Minibinder design against an ABM domain-containing protein

The target is a bacterial ABM domain-containing protein.

Target sequence: MAVKILIKRKFKHGNIQAASRFVINNRSGAMQQPGYISSETLRSIDDKDKILVVSMWENMEAWEAWKNSEIRKANVAELNDYLIGEAEYERYSLGLPLE

Starting binder sequence: MSAEERFERRHLPLSQRIARYILRRARGEPIDEAEVEAEMRRVRAEAERLKTEAERLGFGKDEDYQAMISYLQTKAASVASNRRLAQ

Predicted starting complex, target first:
């Protein structure tokens, strides 16, 4: 079952520009993974230091494989130096009427 | 508008056009295969134009942006051939 993964990140003031390369690299890496469908990166209108990534995967197994990959872990570790706190993850299945 | 934003405005809609067919197949929805082939051909043509635009934007040798363009071509071809990207 296809899933959407929302990743909310708050950057230290002024650091989005410095972090952009790592964000772009992480997205291109995800695109090369089995089960990747799509993603978009959104900036909060209300908080210019806040970024939302919405990605879609064929199933949770595909997402978990990418999330737990050594490549992603390394990229996230580097990105964490630019963040306030930790990234917040939310996971959604597609469709409303499941039960 | 930055070069990155200009690229994203072009790339995102193409990726979404591909994703719609991936999801329709996954849901078992009836699909006209000739329609899929024609739409994916249009997506690939637009991806080629995006590659040219990326070169003008300064991304011609940027491995990440080239991978994002390559994704469009590869995925659209896979969807058109009715081959699932099982990997």
């Amino acid at each position: 079952m296809a899933v959407k993964i929302l990743i909310k990140r708050k950057f230290k003031h002024g650091n989005i520009q410095a972090a952009s390369r790592f964000v772009i690299n992480n997205r291109s890496g995800a695109m090369q993974q089995p089960g990747y469908i799509s993603s978009e990166t959104l900036r909060s209108i209300d908080d210019k230091d806040k970024i939302l990534v919405v990605s879609m995967w064929e199933n949770m197994e595909a997402w978990e494989a990418w999330k737990n990959s050594e490549i992603r872990k390394a990229n996230v570790a580097e990105l964490n130096d630019y963040l306030i706190g930790e990234a917040e993850y939310e996971r959604y299945s597609l469709g409303l009427p499941l039960e | 508008m930055s070069a990155e934003e200009r690229f994203e405005r072009r790339h995102l809609p193409l990726s979404q056009r591909i994703a719609r067919y991936i999801l329709r197949r996954a849901r078992g929805e009836p699909i006209d295969e000739a329609e899929v082939e024609a739409e994916m051909r249009r997506v690939r043509a637009e991806a080629e134009r995006l590659k040219t635009e990326a070169e003008r934007l300064g991304f011609g040798k940027d491995e990440d942006y080239q991978a994002m363009i390559s994704y469009l071509q590869t995925k659209a071809a896979s969807v058109a051939s009715n081959r699932r990207l099982a990997q």

All structures and outcomes described here are predicted by a model, and none has been measured in an experiment.

Round 1. The change is Y65→F, in the binder's third helix, and predicted affinity falls sharply. In the starting design, Y65 packs against I24 on a target helix. With phenylalanine, the model cannot place the binder on the target with confidence. The change keeps the aromatic ring and removes only the hydroxyl, which suggests that the hydroxyl matters, although the contact with I24 does not show why. The starting sequence remains the working design.

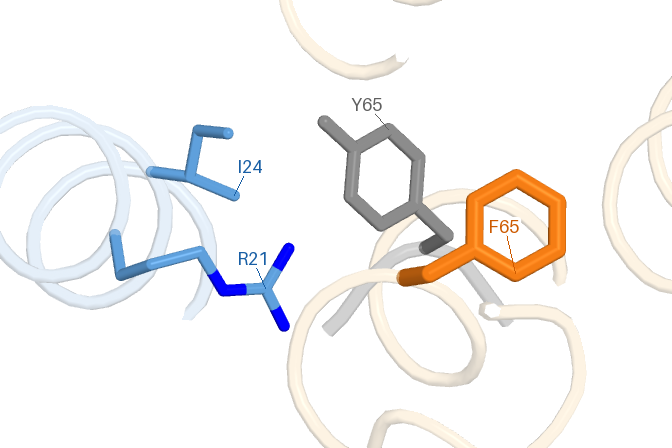
Binder change Y65→F near target R21 and I24, with the old side chain in gray, the new one in orange and target residues in blue. These views use one predicted model apiece and draw its polar contacts as dashes; the description keeps to bonds found in a majority of the models.

Round 2. With D62→T, in a binder loop, computed binding goes down steeply. D62 forms a salt bridge with target R21, and the variant has no dependable docked position. Threonine is neutral and cannot replace that charge pairing, so the design probably relies on the aspartate at this stage. D62 stays.

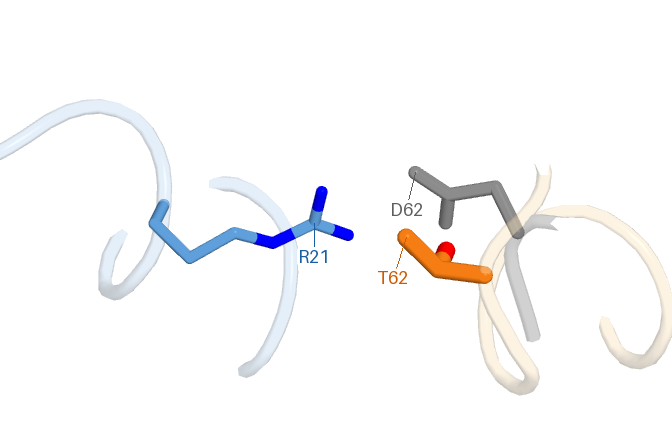
Binder change D62→T beside target R21, with the variant laid onto the earlier design's pose.

Round 3. E4→F, near the start of the binder's first helix, makes the design more likely to bind, by the model. The glutamate only grazes target I24, whereas the phenylalanine packs against it. An aromatic ring is a good partner for an exposed isoleucine, and covering more of that nonpolar surface is the likely source of the gain. F4 enters the working design.

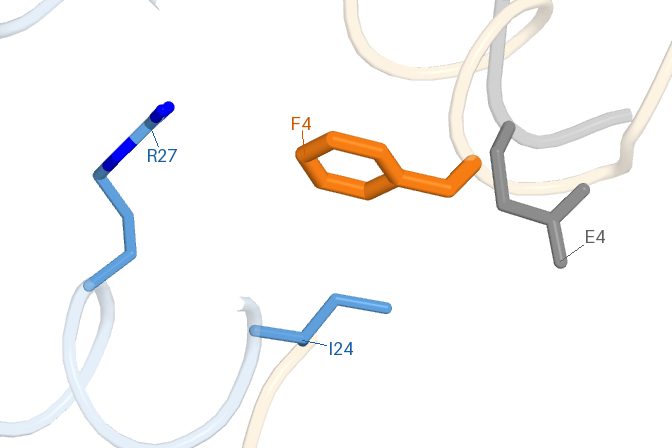
Binder change E4→F, shown with target I24 and R27.

Round 4. F4→L in the first helix is paired with D64→N in the third, and predicted affinity is much lower. In the working design, F4 rests on target I24. D64 forms a salt bridge with target R21, hydrogen bonds to target N25 and S28, and packs along that same helix. The variant yields no reliable complex. Leucine offers less surface than phenylalanine and asparagine lacks the charge of aspartate, so either could be responsible. Neither is kept.

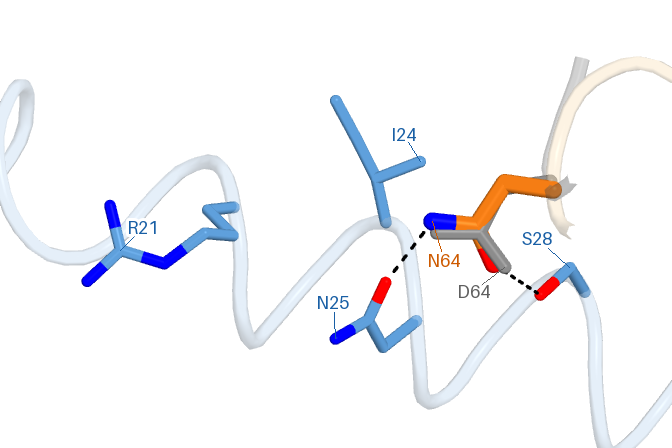
Binder change D64→N, shown with target R21, I24, N25 and S28.

Round 5. The first helix takes L12→T, and computed binding goes up. Both side chains pack against E40 on a target strand, so the contacts do not explain the gain. One possibility is that a small polar residue is more comfortable than leucine beside a charged glutamate. T12 joins F4 in the working design.

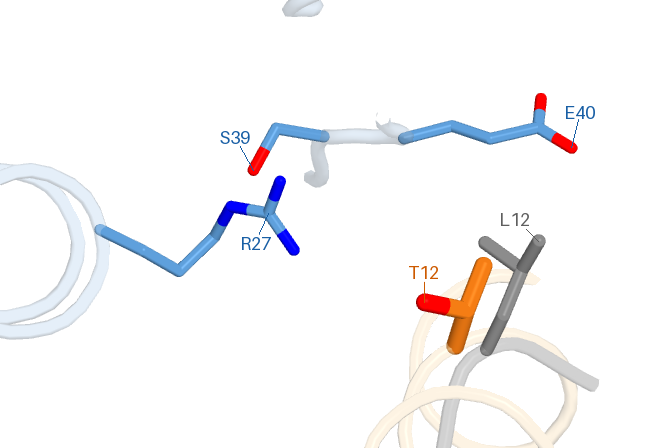
Binder change L12→T, shown with target R27, S39 and E40.

Round 6. Y65→F is tried on the current working design, and predicted affinity falls, though less severely than in round 1. Tyrosine packs on target I24, but phenylalanine keeps no consistent contact with the target. Binder F4 also loses its packing on target V23, while binder E8 gains packing on target R27 and binder T12 gains a hydrogen bond to it. Phenylalanine has now done worse in two backgrounds, perhaps because the hydroxyl helps hold the ring in position. Y65 is retained.

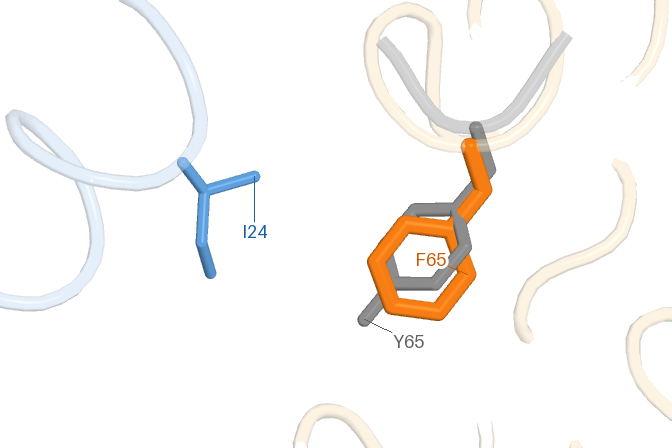
Binder change Y65→F next to target I24.

Round 7. E8→D and A19→G, both in the first helix, leave predicted affinity about where it was. E8 forms a salt bridge with target R27 and hydrogen bonds to target T41, including its backbone. The shorter aspartate keeps the salt bridge but no longer bonds to T41. Binder position 19 only brushes target I37 as either alanine or glycine. Elsewhere, binder T12 gains a hydrogen bond to target R27 and binder I22 gains packing on target E58. The T41 bonds may be dispensable, or these gains may offset their loss. The working design is unchanged.

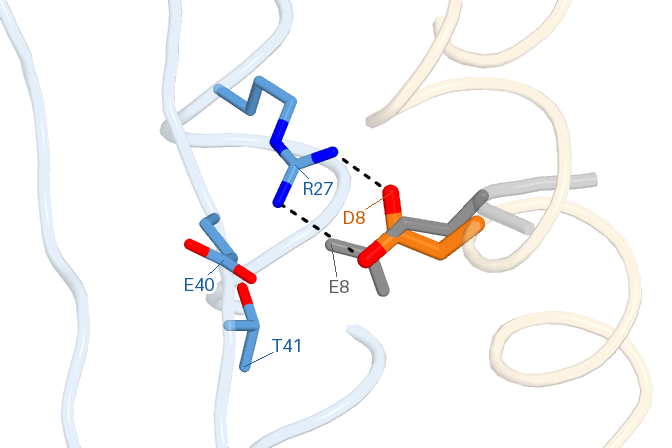
Binder change E8→D, shown with target R27, E40 and T41.

Round 8. S15→L and A26→L are made together in the first helix, and predicted affinity rises. S15 makes only glancing contact with target I37 and S38, while L15 packs on target M31 and S38. A26 has no lasting contact, while L26 reaches target E58, presumably lying against the nonpolar part of its side chain. Larger hydrophobic residues seem to fill space that the small ones leave empty, though the gain cannot be divided between them. It comes even as binder E8 loses its hydrogen bonding to target T41. Both leucines are carried forward.

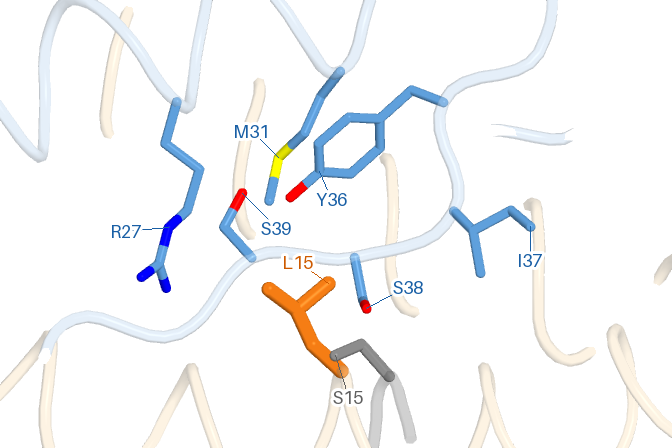
Binder change S15→L, shown with target R27, M31 and the stretch from Y36 to S39.

Round 9. With F4→E and D64→T, the design is less likely to bind, by the model. The restored glutamate at binder position 4 still packs on target I24. In the working design, D64 packs on target I24, N25 and S28 and hydrogen bonds to S28. T64 packs only on I24, and its hydrogen bond goes to N25 instead. Binder E8 regains a hydrogen bond to target T41. Reduced coverage of the target helix may explain the decline, but either change could contribute. Both are set aside.

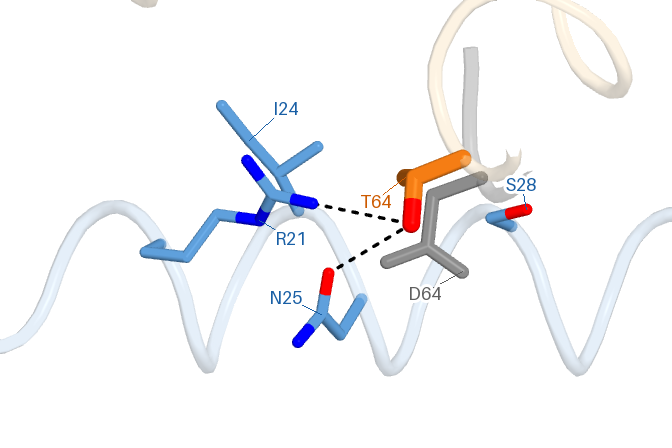
Binder change D64→T, shown with target R21, I24, N25 and S28.

Round 10. L23→M in the first helix accompanies D64→T, and computed binding goes down a long way. L23 packs on target M56 and L94, and methionine keeps those contacts while also reaching target A2. T64 holds on to target I24 but gives up the aspartate's packing on N25 and S28 and its hydrogen bond to S28. The cost could lie in those losses or in replacing leucine with a more flexible side chain. The working design keeps L23 and D64.

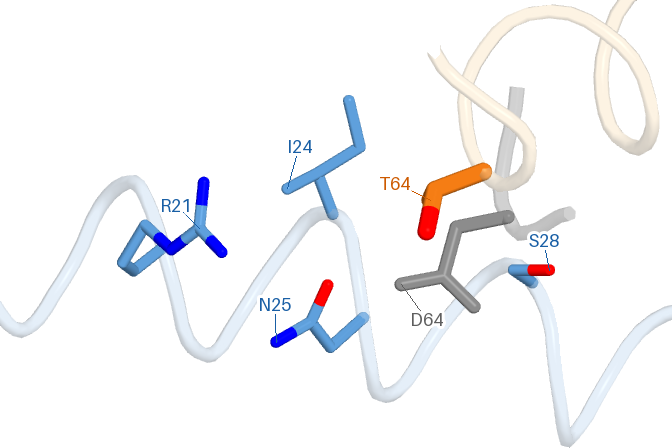
Binder change D64→T beside target R21, I24, N25 and S28.

Round 11. The changes are E5→I in the first helix and E63→Y in the third, and predicted affinity is far lower. Neither glutamate is in regular contact with the target, yet the model finds no convincing placement for the variant. Direct contacts do not account for this. Removing two negative charges might weaken attraction to the target's arginines or unsettle the binder's own helices. Both glutamates stay.

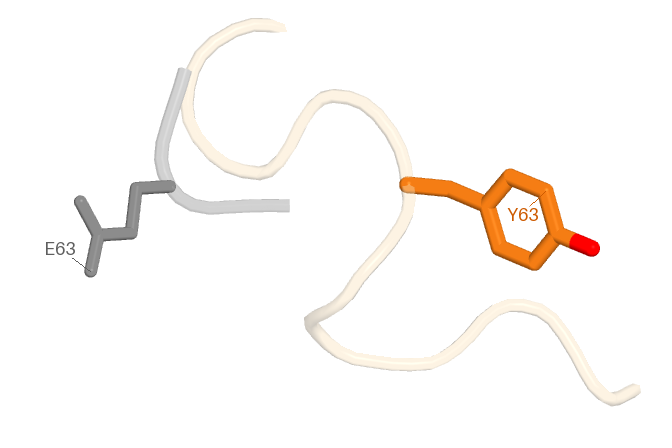
Binder change E63→Y, with the variant laid onto the earlier design's pose and no target residue close enough to draw.

Round 12. E5→I, H11→F and D64→N are combined, and predicted affinity falls. Binder position 5 stays clear of the target. H11, in the first helix, packs on target M31, and phenylalanine packs on both M31 and R27. N64 hydrogen bonds to target N25 and S28 but loses the aspartate's packing on I24. Binder L15 also comes off target M31, and binder M68 comes off target R27. The larger ring may be displacing its neighbors, but the changes cannot be judged separately, and none is adopted.

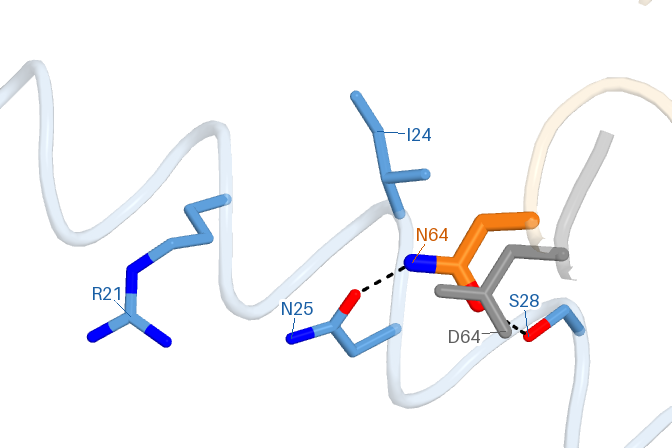
Binder change D64→N with target R21, I24, N25 and S28 around it.

Round 13. H11→D alone makes the design much less likely to bind, by the model. The histidine ring lies against target M31, and with aspartate the binder has no well-defined position on the target. A short, charged side chain is a poor cover for methionine, and it would also sit about one helical turn from the binder's negative E8. Both effects are plausible reasons for the loss. H11 remains.

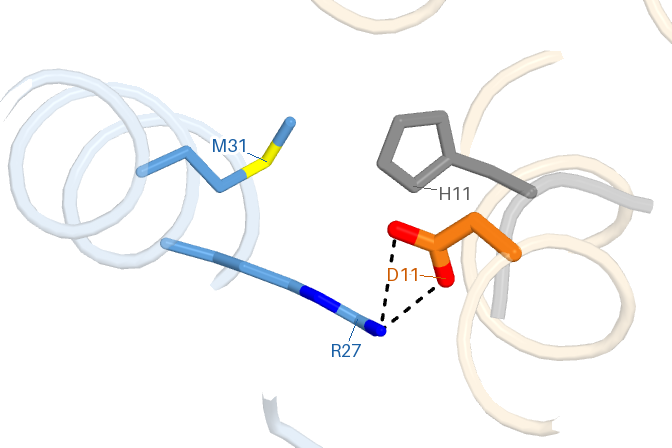
Binder change H11→D, shown with target R27 and M31.

Round 14. Under F7→V, L23→Y and D64→H, computed binding goes down markedly. Binder position 7, in the first helix, has no stable target contact before or after. Y23 packs on target M56 and L94 as leucine does. H64 hydrogen bonds to target N25 and S28 but no longer packs on I24. Binder L26 loses target E58, and binder M68 loses target R27. Bulkier rings at positions 23 and 64 may push the surfaces apart, although no single change is isolated. The working design is still the one from round 8.

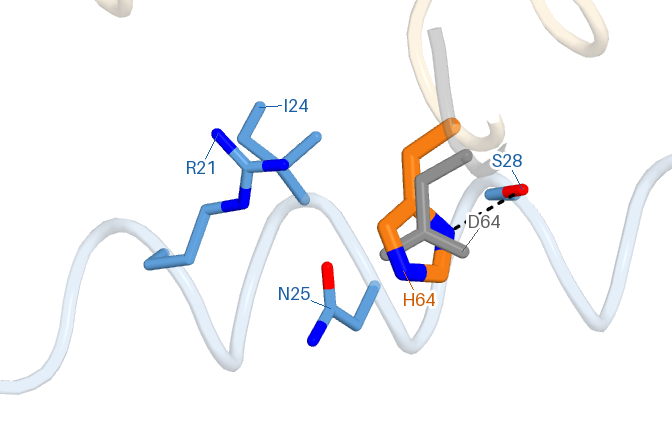
Binder change D64→H, shown with target R21, I24, N25 and S28.

Round 15. F4→E and D64→T are joined by Y71→L in the third helix, and predicted affinity is higher. E4 hydrogen bonds to target Q17 and packs on target S20 and I24, while T64 only skims the target helix. Y71 packs on target M31 and Y36 and hydrogen bonds to the backbone of Y36 and I37, whereas L71 keeps just the M31 packing. Binder L15 trades target M31 for Y36, and binder E8 regains its hydrogen bond to target T41. This variant differs from that of round 9 only by Y71→L, so in this background the leucine turns a loss into a gain. The smaller side chain may let the helices settle more closely around M31 and leave room for L15 beside Y36. All three changes enter the working design.

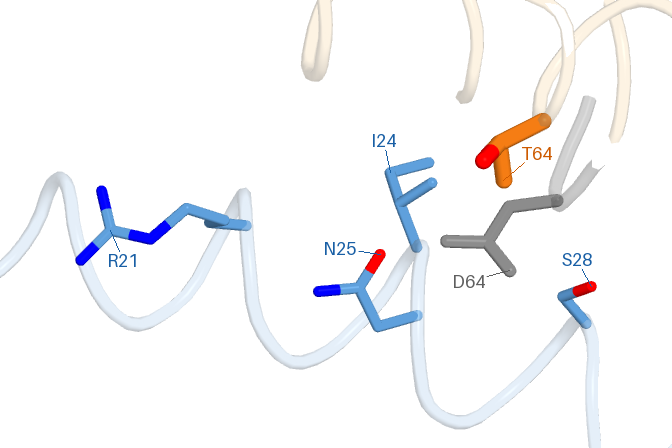
Binder change D64→T near target R21, I24, N25 and S28.

Round 16. E8→D is made on its own, and computed binding holds roughly steady. As in round 7, aspartate preserves the salt bridge with target R27 and drops the hydrogen bond to target T41. Binder M68 gains packing on target I24. Together, the two rounds suggest that the T41 bond adds little as long as an acid still pairs with R27. The working design keeps E8.

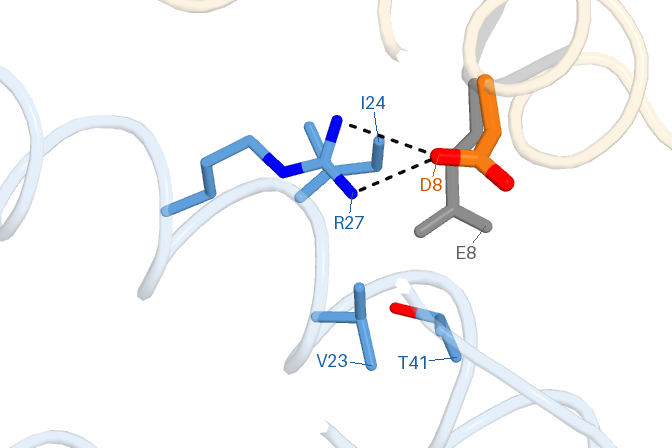
Binder change E8→D, shown with target V23, I24, R27 and T41.

Round 17. With E8→R and Q16→N in the first helix, predicted affinity falls steeply. E8 pairs with target R27 and hydrogen bonds to target T41, while Q16 has only marginal contact with target S38, S39 and E40. The variant cannot be docked with any certainty. Placing a positive charge opposite R27 is the likelier cause, though Q16→N is not tested separately. Neither change is kept.

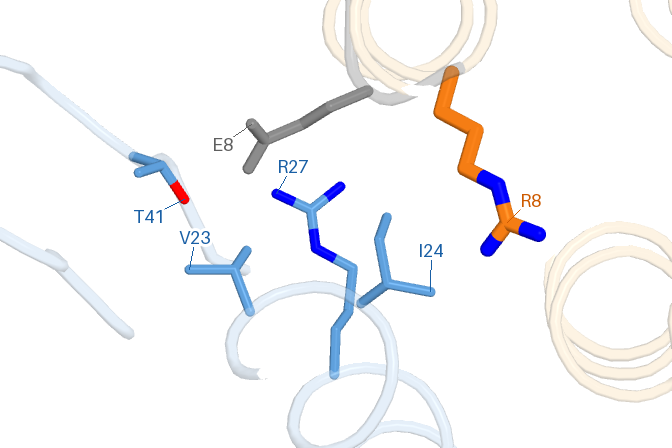
Binder change E8→R, shown with target V23, I24, R27 and T41 and with the variant laid onto the earlier design's pose.

The best design overall comes from round 15. Its predicted affinity is far higher than that of the starting design, and its interface is modelled with confidence. It carries L12→T, S15→L, A26→L, D64→T and Y71→L, with position 4 back at its original glutamate.

Final binder sequence: MSAEERFERRHTPLLQRIARYILRRLRGEPIDEAEVEAEMRRVRAEAERLKTEAERLGFGKDETYQAMISLLQTKAASVASNRRLAQ

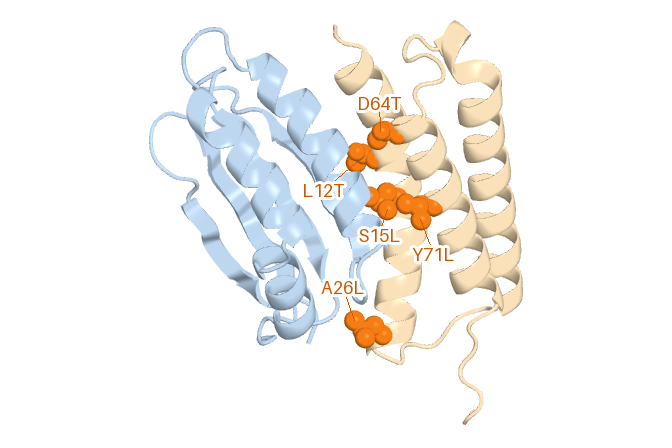
The whole final complex, with the target in pale blue, the binder in pale orange and the side chains that differ from the start as orange spheres.

The predictions favor a binder that covers the target's exposed M31 and I24 with nonpolar surface. Binder H11, M68, L71, L72 and K75 gather around M31, and K75 also hydrogen bonds to its backbone. Histidine is preferred to aspartate at position 11, and leucine to tyrosine at 71 in the one background where they are compared. Binder E4, F7 and Y65 cover I24, with tyrosine consistently ahead of phenylalanine at 65. The best choice at position 4 depends on context, since phenylalanine helps early but the final design uses glutamate.

At target R27, the model favors an acid at binder position 8, either glutamate or aspartate, supported in the final design by hydrogen bonds from H11 and T12. Threonine does better than leucine at 12, beside target E40. Further along the first helix, the favored side chains are aliphatic: L15 on target R27, Y36 and S38, I22 on I37, L23 on M56 and L94, and L26 on E58.

The predictions argue against aspartate at binder position 11, phenylalanine at 65 and, in the starting background, threonine at 62. Arginine at 8, methionine or tyrosine at 23, and replacements for E5 and E63 also merit caution, though each appears only alongside other changes. Replacing D64 accompanies a predicted loss in every variant except the one that includes L71, so those positions are best assessed together.